The target is YoaF, an uncharacterized protein from Escherichia coli O6:H1.

Target sequence: MKIISFVLPCLLVLAGCSTPSQPEAPKPPQIGMANPASVYCQQKGGTLIPVQTAQGVSNNCKLPGGETIDEWALWRRDHPAGEK

The site combines helical segments bearing aromatic and other nonpolar side chains with a neighboring loop and a charged C-terminal tail. An 86-residue helical minibinder meets it mainly through its second helix.

Starting binder: SMEMRLIEAMIRIARRIIRILERRGEDTDQYEGLIWLIKNGLFQVARAHIRFLIREAKRKGDEEVLKLLEEAHRDVEELLSIMANQ

This is the structural model for those sequences.
């Protein structure tokens, strides 16, 4: 019976050891990395989602209602007169 | 108070930078956001944002803005030092 040698390969399936669970709710962004738009997103109850841009990593803001918008577009939308 | 004078000084600096950028036709969002942080009392975040802006001004070779940012950096560090002693 040659079946015994095929039983050992079942252990290779367990080598997928790091199917990572979704992470716990993330901590707020690091203060050294935070910018005004990111802070504003969090104050509105939003979640920052990293995105790649031509300038490097930036963030989208996912608001509680499901809207996802660039963090600076959100900030400018809510501050049309600006802070001057 | 000394705290309020430092807050007002930082806002004046940010407004001066905004005027410089407006004359150049450049985006002012980062500095309007800095004013927003300061007005909302988020001084540790404001310090971090100023440091980021300093790195960007150095990368661009923008000496005019860099000198002003270094003044604002000194002001926010003095403000945080005063607050830590209270």
């Amino acid at each position: 019976m040659k079946i015994i040698s095929f039983v050992l390969p079942c252990l290779l399936v367990l080598a997928g050891c790091s199917t990572p669970s979704q992470p716990e709710a993330p901590k707020p962004p690091q203060i050294g990395m935070a910018n005004p738009a990111s802070v504003y997103c969090q104050q509105k109850g939003g979640t920052l989602i990293p995105v790649q841009t031509a300038q490097g990593v930036s963030n989208n803001c996912k608001l509680p209602g499901g809207e996802t918008i660039d963090e600076w577009a959100l900030w400018r939308r809510d501050h049309p007169a600006g802070e001057k | 108070s000394m705290e309020m004078r430092l807050i007002e000084a930082m806002i004046r600096i940010a407004r001066r930078i905004i005027r410089i950028l407006e004359r150049r036709g450049e985006d002012t969002d980062q500095y309007e956001g800095l004013i927003w942080l300061i007005k909302n009392g988020l001084f540790q975040v404001a310090r971090a944002h100023i440091r980021f802006l300093i790195r960007e001004a150095k990368r661009k070779g923008d000496e005019e803005v860099l000198k002003l940012l270094e003044e604002a950096h000194r002001d926010v560090e003095e403000l945080l030092s005063i607050m830590a002693n209270q």

Every structure and binding outcome here is computed rather than measured. Each variant is compared with the parent sequence, the best design so far, and only improvements carry forward.

Q: Is the Glu32Ser/Asn40His variant worth pursuing for binding?

A: Yes, it is predicted to bind better, and it becomes the parent sequence. On binder helix 2, Glu32 lies against target Trp75 and the tail. Serine gives up that packing but keeps the hydrogen bond to target Glu83's backbone, perhaps easing repulsion between acidic side chains. Binder position 40 makes no lasting contact before or after, though its contribution cannot be separated.

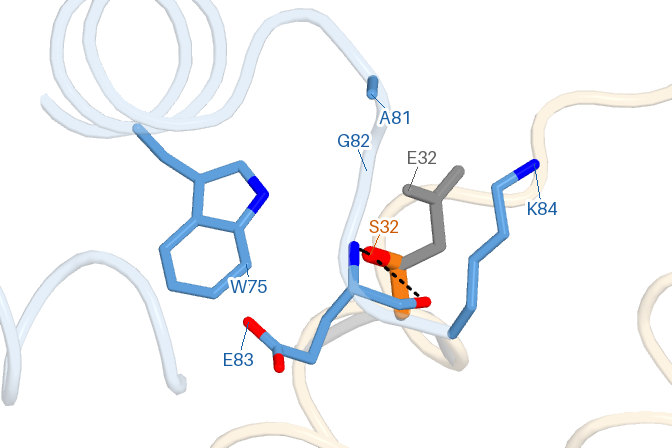
Glu32Ser beside target Trp75, Glu83 and Lys84, with the old side chain gray, the new orange and target residues blue. The close-ups each come from a single predicted structure, whose polar contacts are dashed; the description keeps to bonds found in a majority of the models.

Q: Would the Arg15Lys/Trp36Tyr variant lose grip on the target?

A: Yes, its predicted grip loosens. On helix 1, binder Lys15 loses arginine's hydrogen bond to target Lys84's backbone. On helix 2, Tyr36 hydrogen-bonds to target Gln43 but abandons Val39 and Glu83. Both replacements may lack the necessary reach.

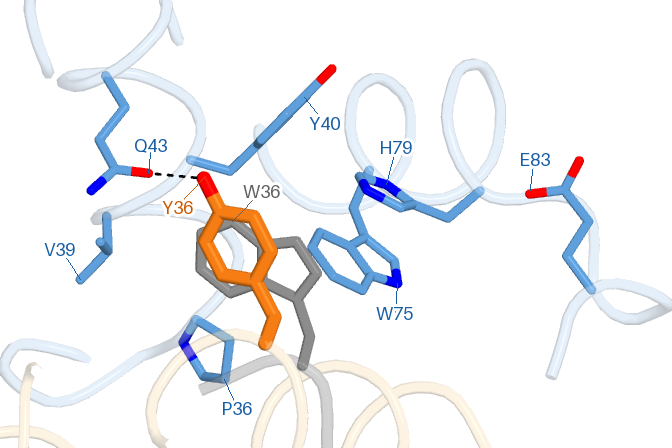
Trp36Tyr among target Val39, Tyr40, Gln43 and Trp75.

Q: What does Trp36Arg do to affinity for the target?

A: It sharply lowers predicted affinity. Binder Trp36 spans target Val39, Tyr40, Gln43, Trp75 and Glu83, and with arginine no reliable binding arrangement emerges. A flexible, charged chain probably cannot replace the broad ring on this partly nonpolar surface.

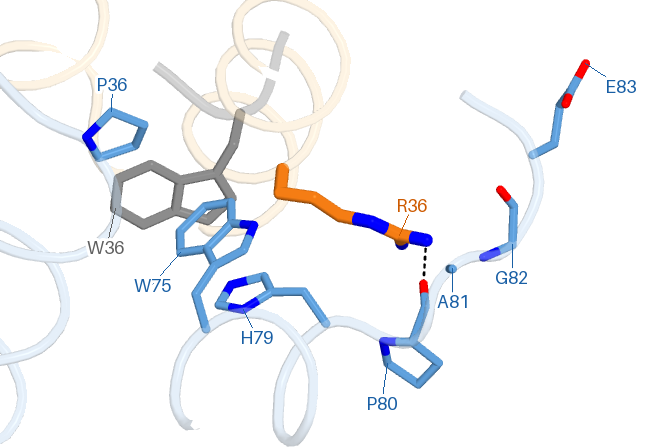
Trp36Arg with target Pro36, Trp75, His79 and Glu83.

Q: Would Lys39Arg make a stronger or weaker binder?

A: Neither, as predicted binding is comparable. At this helix 2 position, arginine preserves lysine's salt bridge to target Glu83 and hydrogen bond to the Lys84 backbone, suggesting that either positive residue serves.

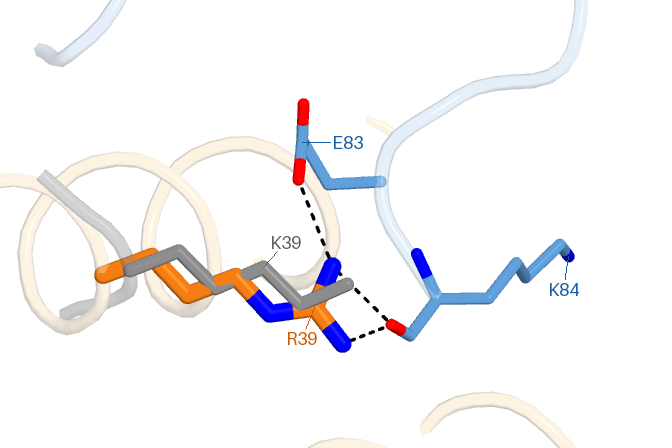
Lys39Arg beside target Glu83 and Lys84.

Q: Does Lys39Ala bring stronger binding than the parent sequence has?

A: No, modelled binding weakens. Alanine loses both links to the tail, and binder Ser32 and Ile35 also let go of it. The positive side chain seems to hold the tail in place for its neighbors.

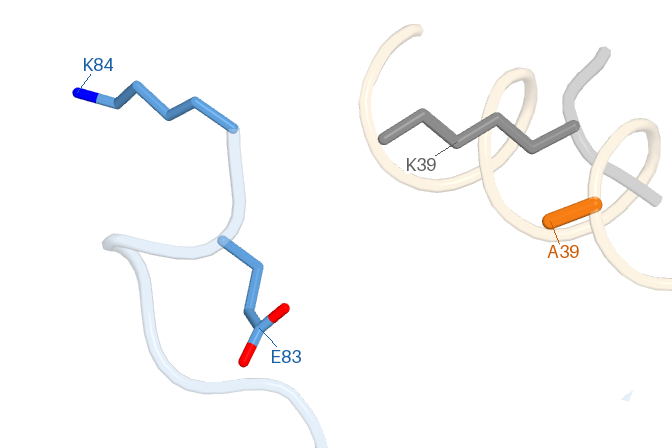
Lys39Ala with target Glu83 and Lys84.

Q: Is Trp36Asn worth pursuing for binding?

A: No, it is predicted to bind far worse, and the complex cannot be placed with confidence. Small, polar asparagine probably leaves bare much of the surface that tryptophan covers, including target Val39, Tyr40 and Trp75.

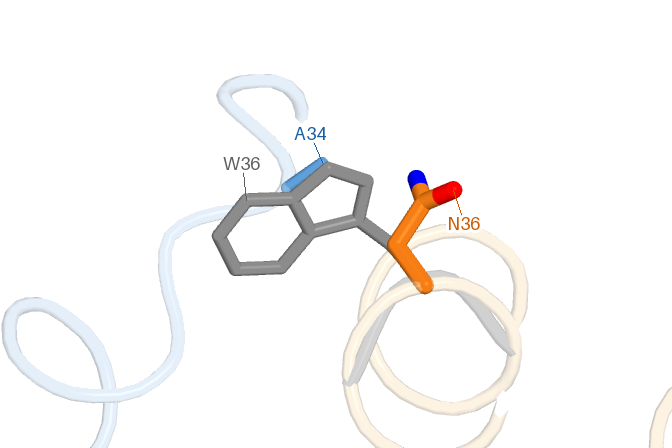
Trp36Asn near target Ala34, with the old binder laid onto the new pose.

Q: If Leu34Met were made, would the binder lose grip?

A: No, its expected grip stays about the same. Either side chain on helix 2 only grazes target Pro36, so exchanging these nonpolar residues probably matters little.

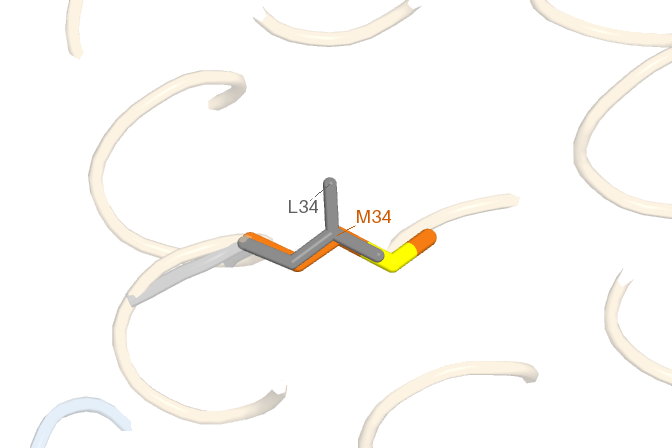
Leu34Met, with no target residue close enough to draw.

Q: What does Arg15Trp/Gly33Met/Ala48Leu/His49Tyr do to affinity?

A: It greatly lowers computed affinity, leaving no trustworthy pose. In the parent sequence, binder Arg15 and His49 hydrogen-bond to the target backbone, Gly33 sits near target Pro36 and Trp75, and Ala48 brushes target Ala34. Every replacement is bulkier, so crowding is plausible, but no single change can be blamed.

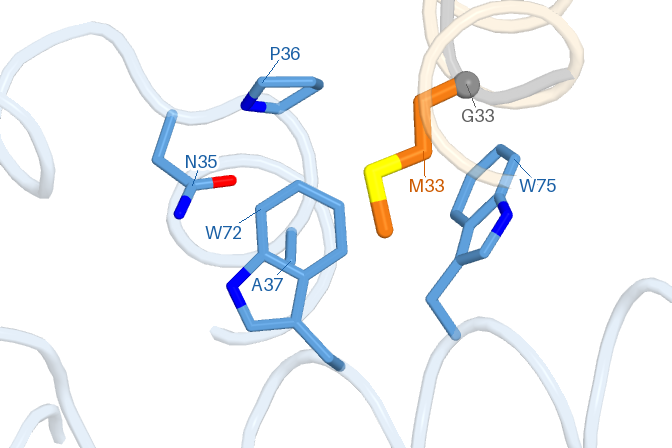
Gly33Met near target Pro36, Trp72 and Trp75, with the old binder laid onto the new pose.

Q: Would you call Gly33Ala/Trp36Tyr/Lys39Arg/Val45Leu a stronger or weaker binder?

A: Much weaker, by prediction. The pose is too uncertain to interpret. Lys39Arg is tolerated alone, so suspicion falls on shrinking the binder's Trp36 ring, enlarging its Gly33 near target Pro36, or enlarging its Val45 against target Ala34.

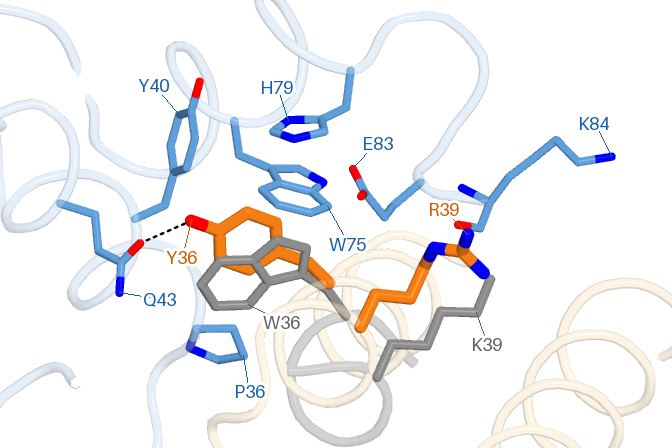
Trp36Tyr and Lys39Arg with target Tyr40, Trp75, Glu83 and Lys84.

Q: Does Ile35Tyr strengthen binding over the parent sequence?

A: No, predicted binding weakens. Binder Ile35, on helix 2, rests against target Glu83 and Lys84, whereas tyrosine only skims Glu83. Binder Arg15 and Ser32 also lose their hydrogen bonds to the tail, suggesting that the ring displaces it.

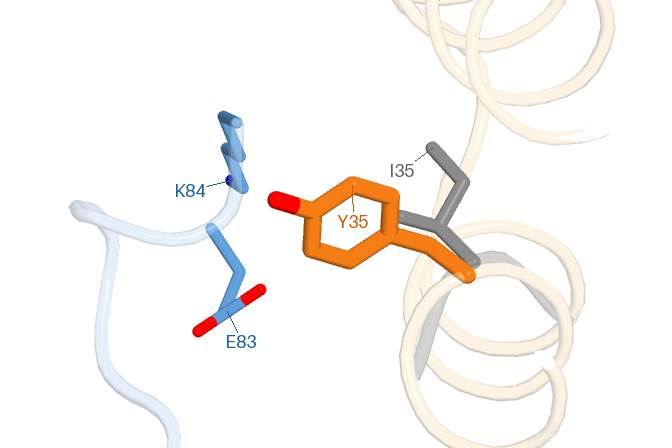
Ile35Tyr beside target Glu83 and Lys84.

Q: Is the Arg15Gln/Ile35Tyr/Lys39Arg/Leu42His variant worth pursuing?

A: No, it is expected to bind worse. His42, in a binder loop, settles against target Val39, which leucine hardly reaches, but binder positions 15, 35 and 39 largely release the tail. This fits the result for Ile35Tyr alone, though the other changes may contribute.

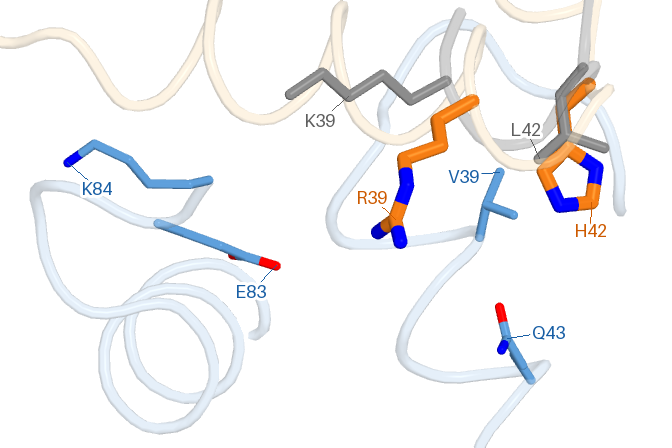
Leu42His and Lys39Arg with target Val39, Gln43, Glu83 and Lys84.

Q: Would Val76Ile loosen the binder's grip?

A: No, the modelled grip is essentially unchanged. This position lies on binder helix 4, where neither residue keeps contact with the target.

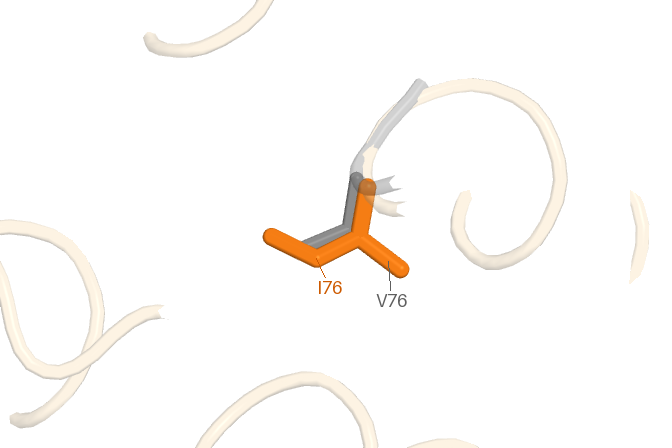
Val76Ile, with no target residue near enough to show.

Q: What does Asp29Trp/His49Tyr do to affinity?

A: It lowers predicted affinity substantially. On binder helix 2, Trp29 still meets target Trp72 but forfeits aspartate's salt bridge to Arg76. On helix 3, Tyr49 adds contact with target Ile31 but loses histidine's hydrogen bond to the Ala34 backbone. Extra packing apparently fails to repay these polar losses, although neither change is tested alone.

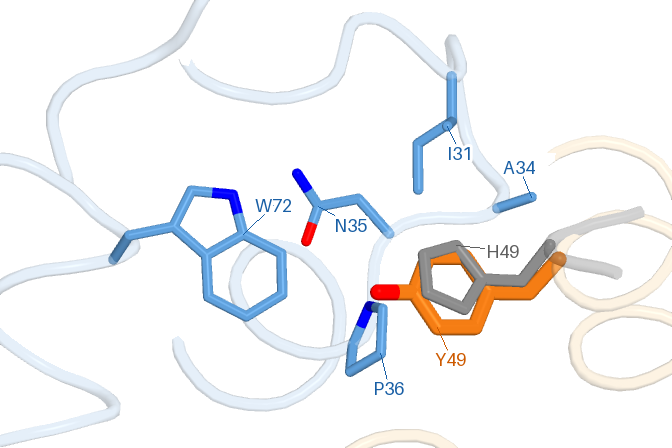
His49Tyr among target Ile31, Ala34 and Pro36.

Q: Would Val45Asn give a stronger or weaker binder?

A: Slightly stronger in the prediction, and it becomes the parent sequence. On binder helix 3, valine leans on target Ala34, while asparagine hydrogen-bonds to the backbone of target Gln30 and Met33. An amide likely suits this loop because its backbone groups are available for pairing.

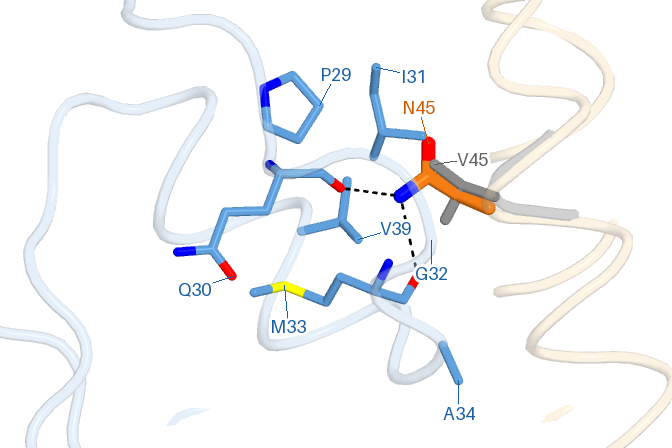
Val45Asn beside target Gln30, Met33 and Ala34.

Q: Does Lys39Arg/Gln44Glu/Phe52Gln/Val76Ile bring about stronger binding?

A: No, computed binding roughly matches the parent sequence. Binder Arg39 keeps the tail links and Ile76 stays out of contact. On helix 3, Glu44 eases away from target Ile31 while Gln52 gains contact with target Ala34, shifts that may be minor or cancel out.

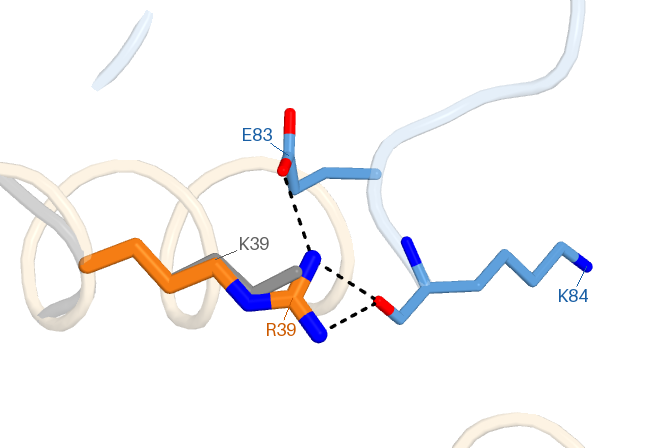
Lys39Arg next to target Glu83 and Lys84.

Q: Is Gln30Lys/Gly33Ala/Gln44Glu/Phe52Gln worth pursuing for binding?

A: Yes, it is predicted to bind better, and all four changes are kept. On binder helix 2, Ala33 nestles against target Pro36, Trp72 and Trp75, where glycine makes scant contact. Binder Lys30 and Glu44 preserve contacts with target Trp72 and Ile31 respectively, while Gln52 only brushes the loop. Alanine's methyl plausibly fills a small nonpolar hollow, but it is never tested alone and also appears in an earlier variant predicted to be much weaker, so context seems to matter.

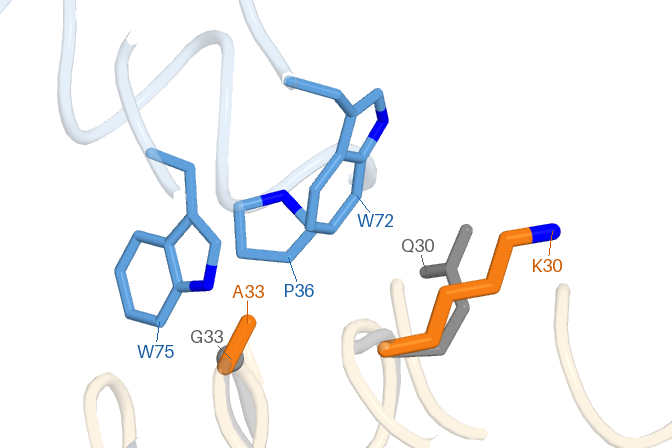
Gly33Ala and Gln30Lys with target Pro36, Trp72 and Trp75.

That variant is the best overall and is predicted to bind far better than the starting design. It carries Gln30Lys/Glu32Ser/Gly33Ala/Asn40His/Gln44Glu/Val45Asn/Phe52Gln.

Final binder: SMEMRLIEAMIRIARRIIRILERRGEDTDKYSALIWLIKHGLFENARAHIRQLIREAKRKGDEEVLKLLEEAHRDVEELLSIMANQ

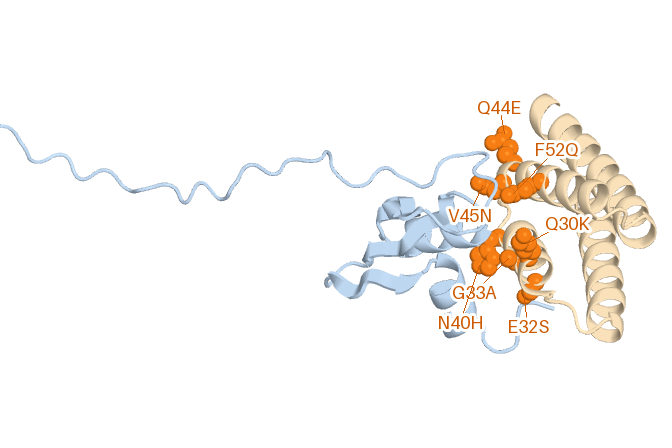
The final complex, with the target pale blue, the binder pale orange and side chains that differ from the start as orange spheres.

Against the target's helices, the predictions favor a binder with a broad tryptophan ring at 36, supported by nonpolar Leu37 and probably a small alanine at 33. For the target's tail, they favor binder lysine or arginine at 39 and isoleucine at 35, with Arg15 and Ser32 supplying hydrogen bonds to its backbone. Polar partners complete the interface: binder Asp29 pairs with target Arg76, while binder Asn45 and His49 engage the loop backbone.

The predictions argue against replacing the binder's Trp36, removing its positive charge at 39 or putting tyrosine at 35. Less certainly, because the changes come in groups, they also discourage bulky residues at 33 and 48 and trading the polar contacts at 29 and 49 for larger aromatic rings.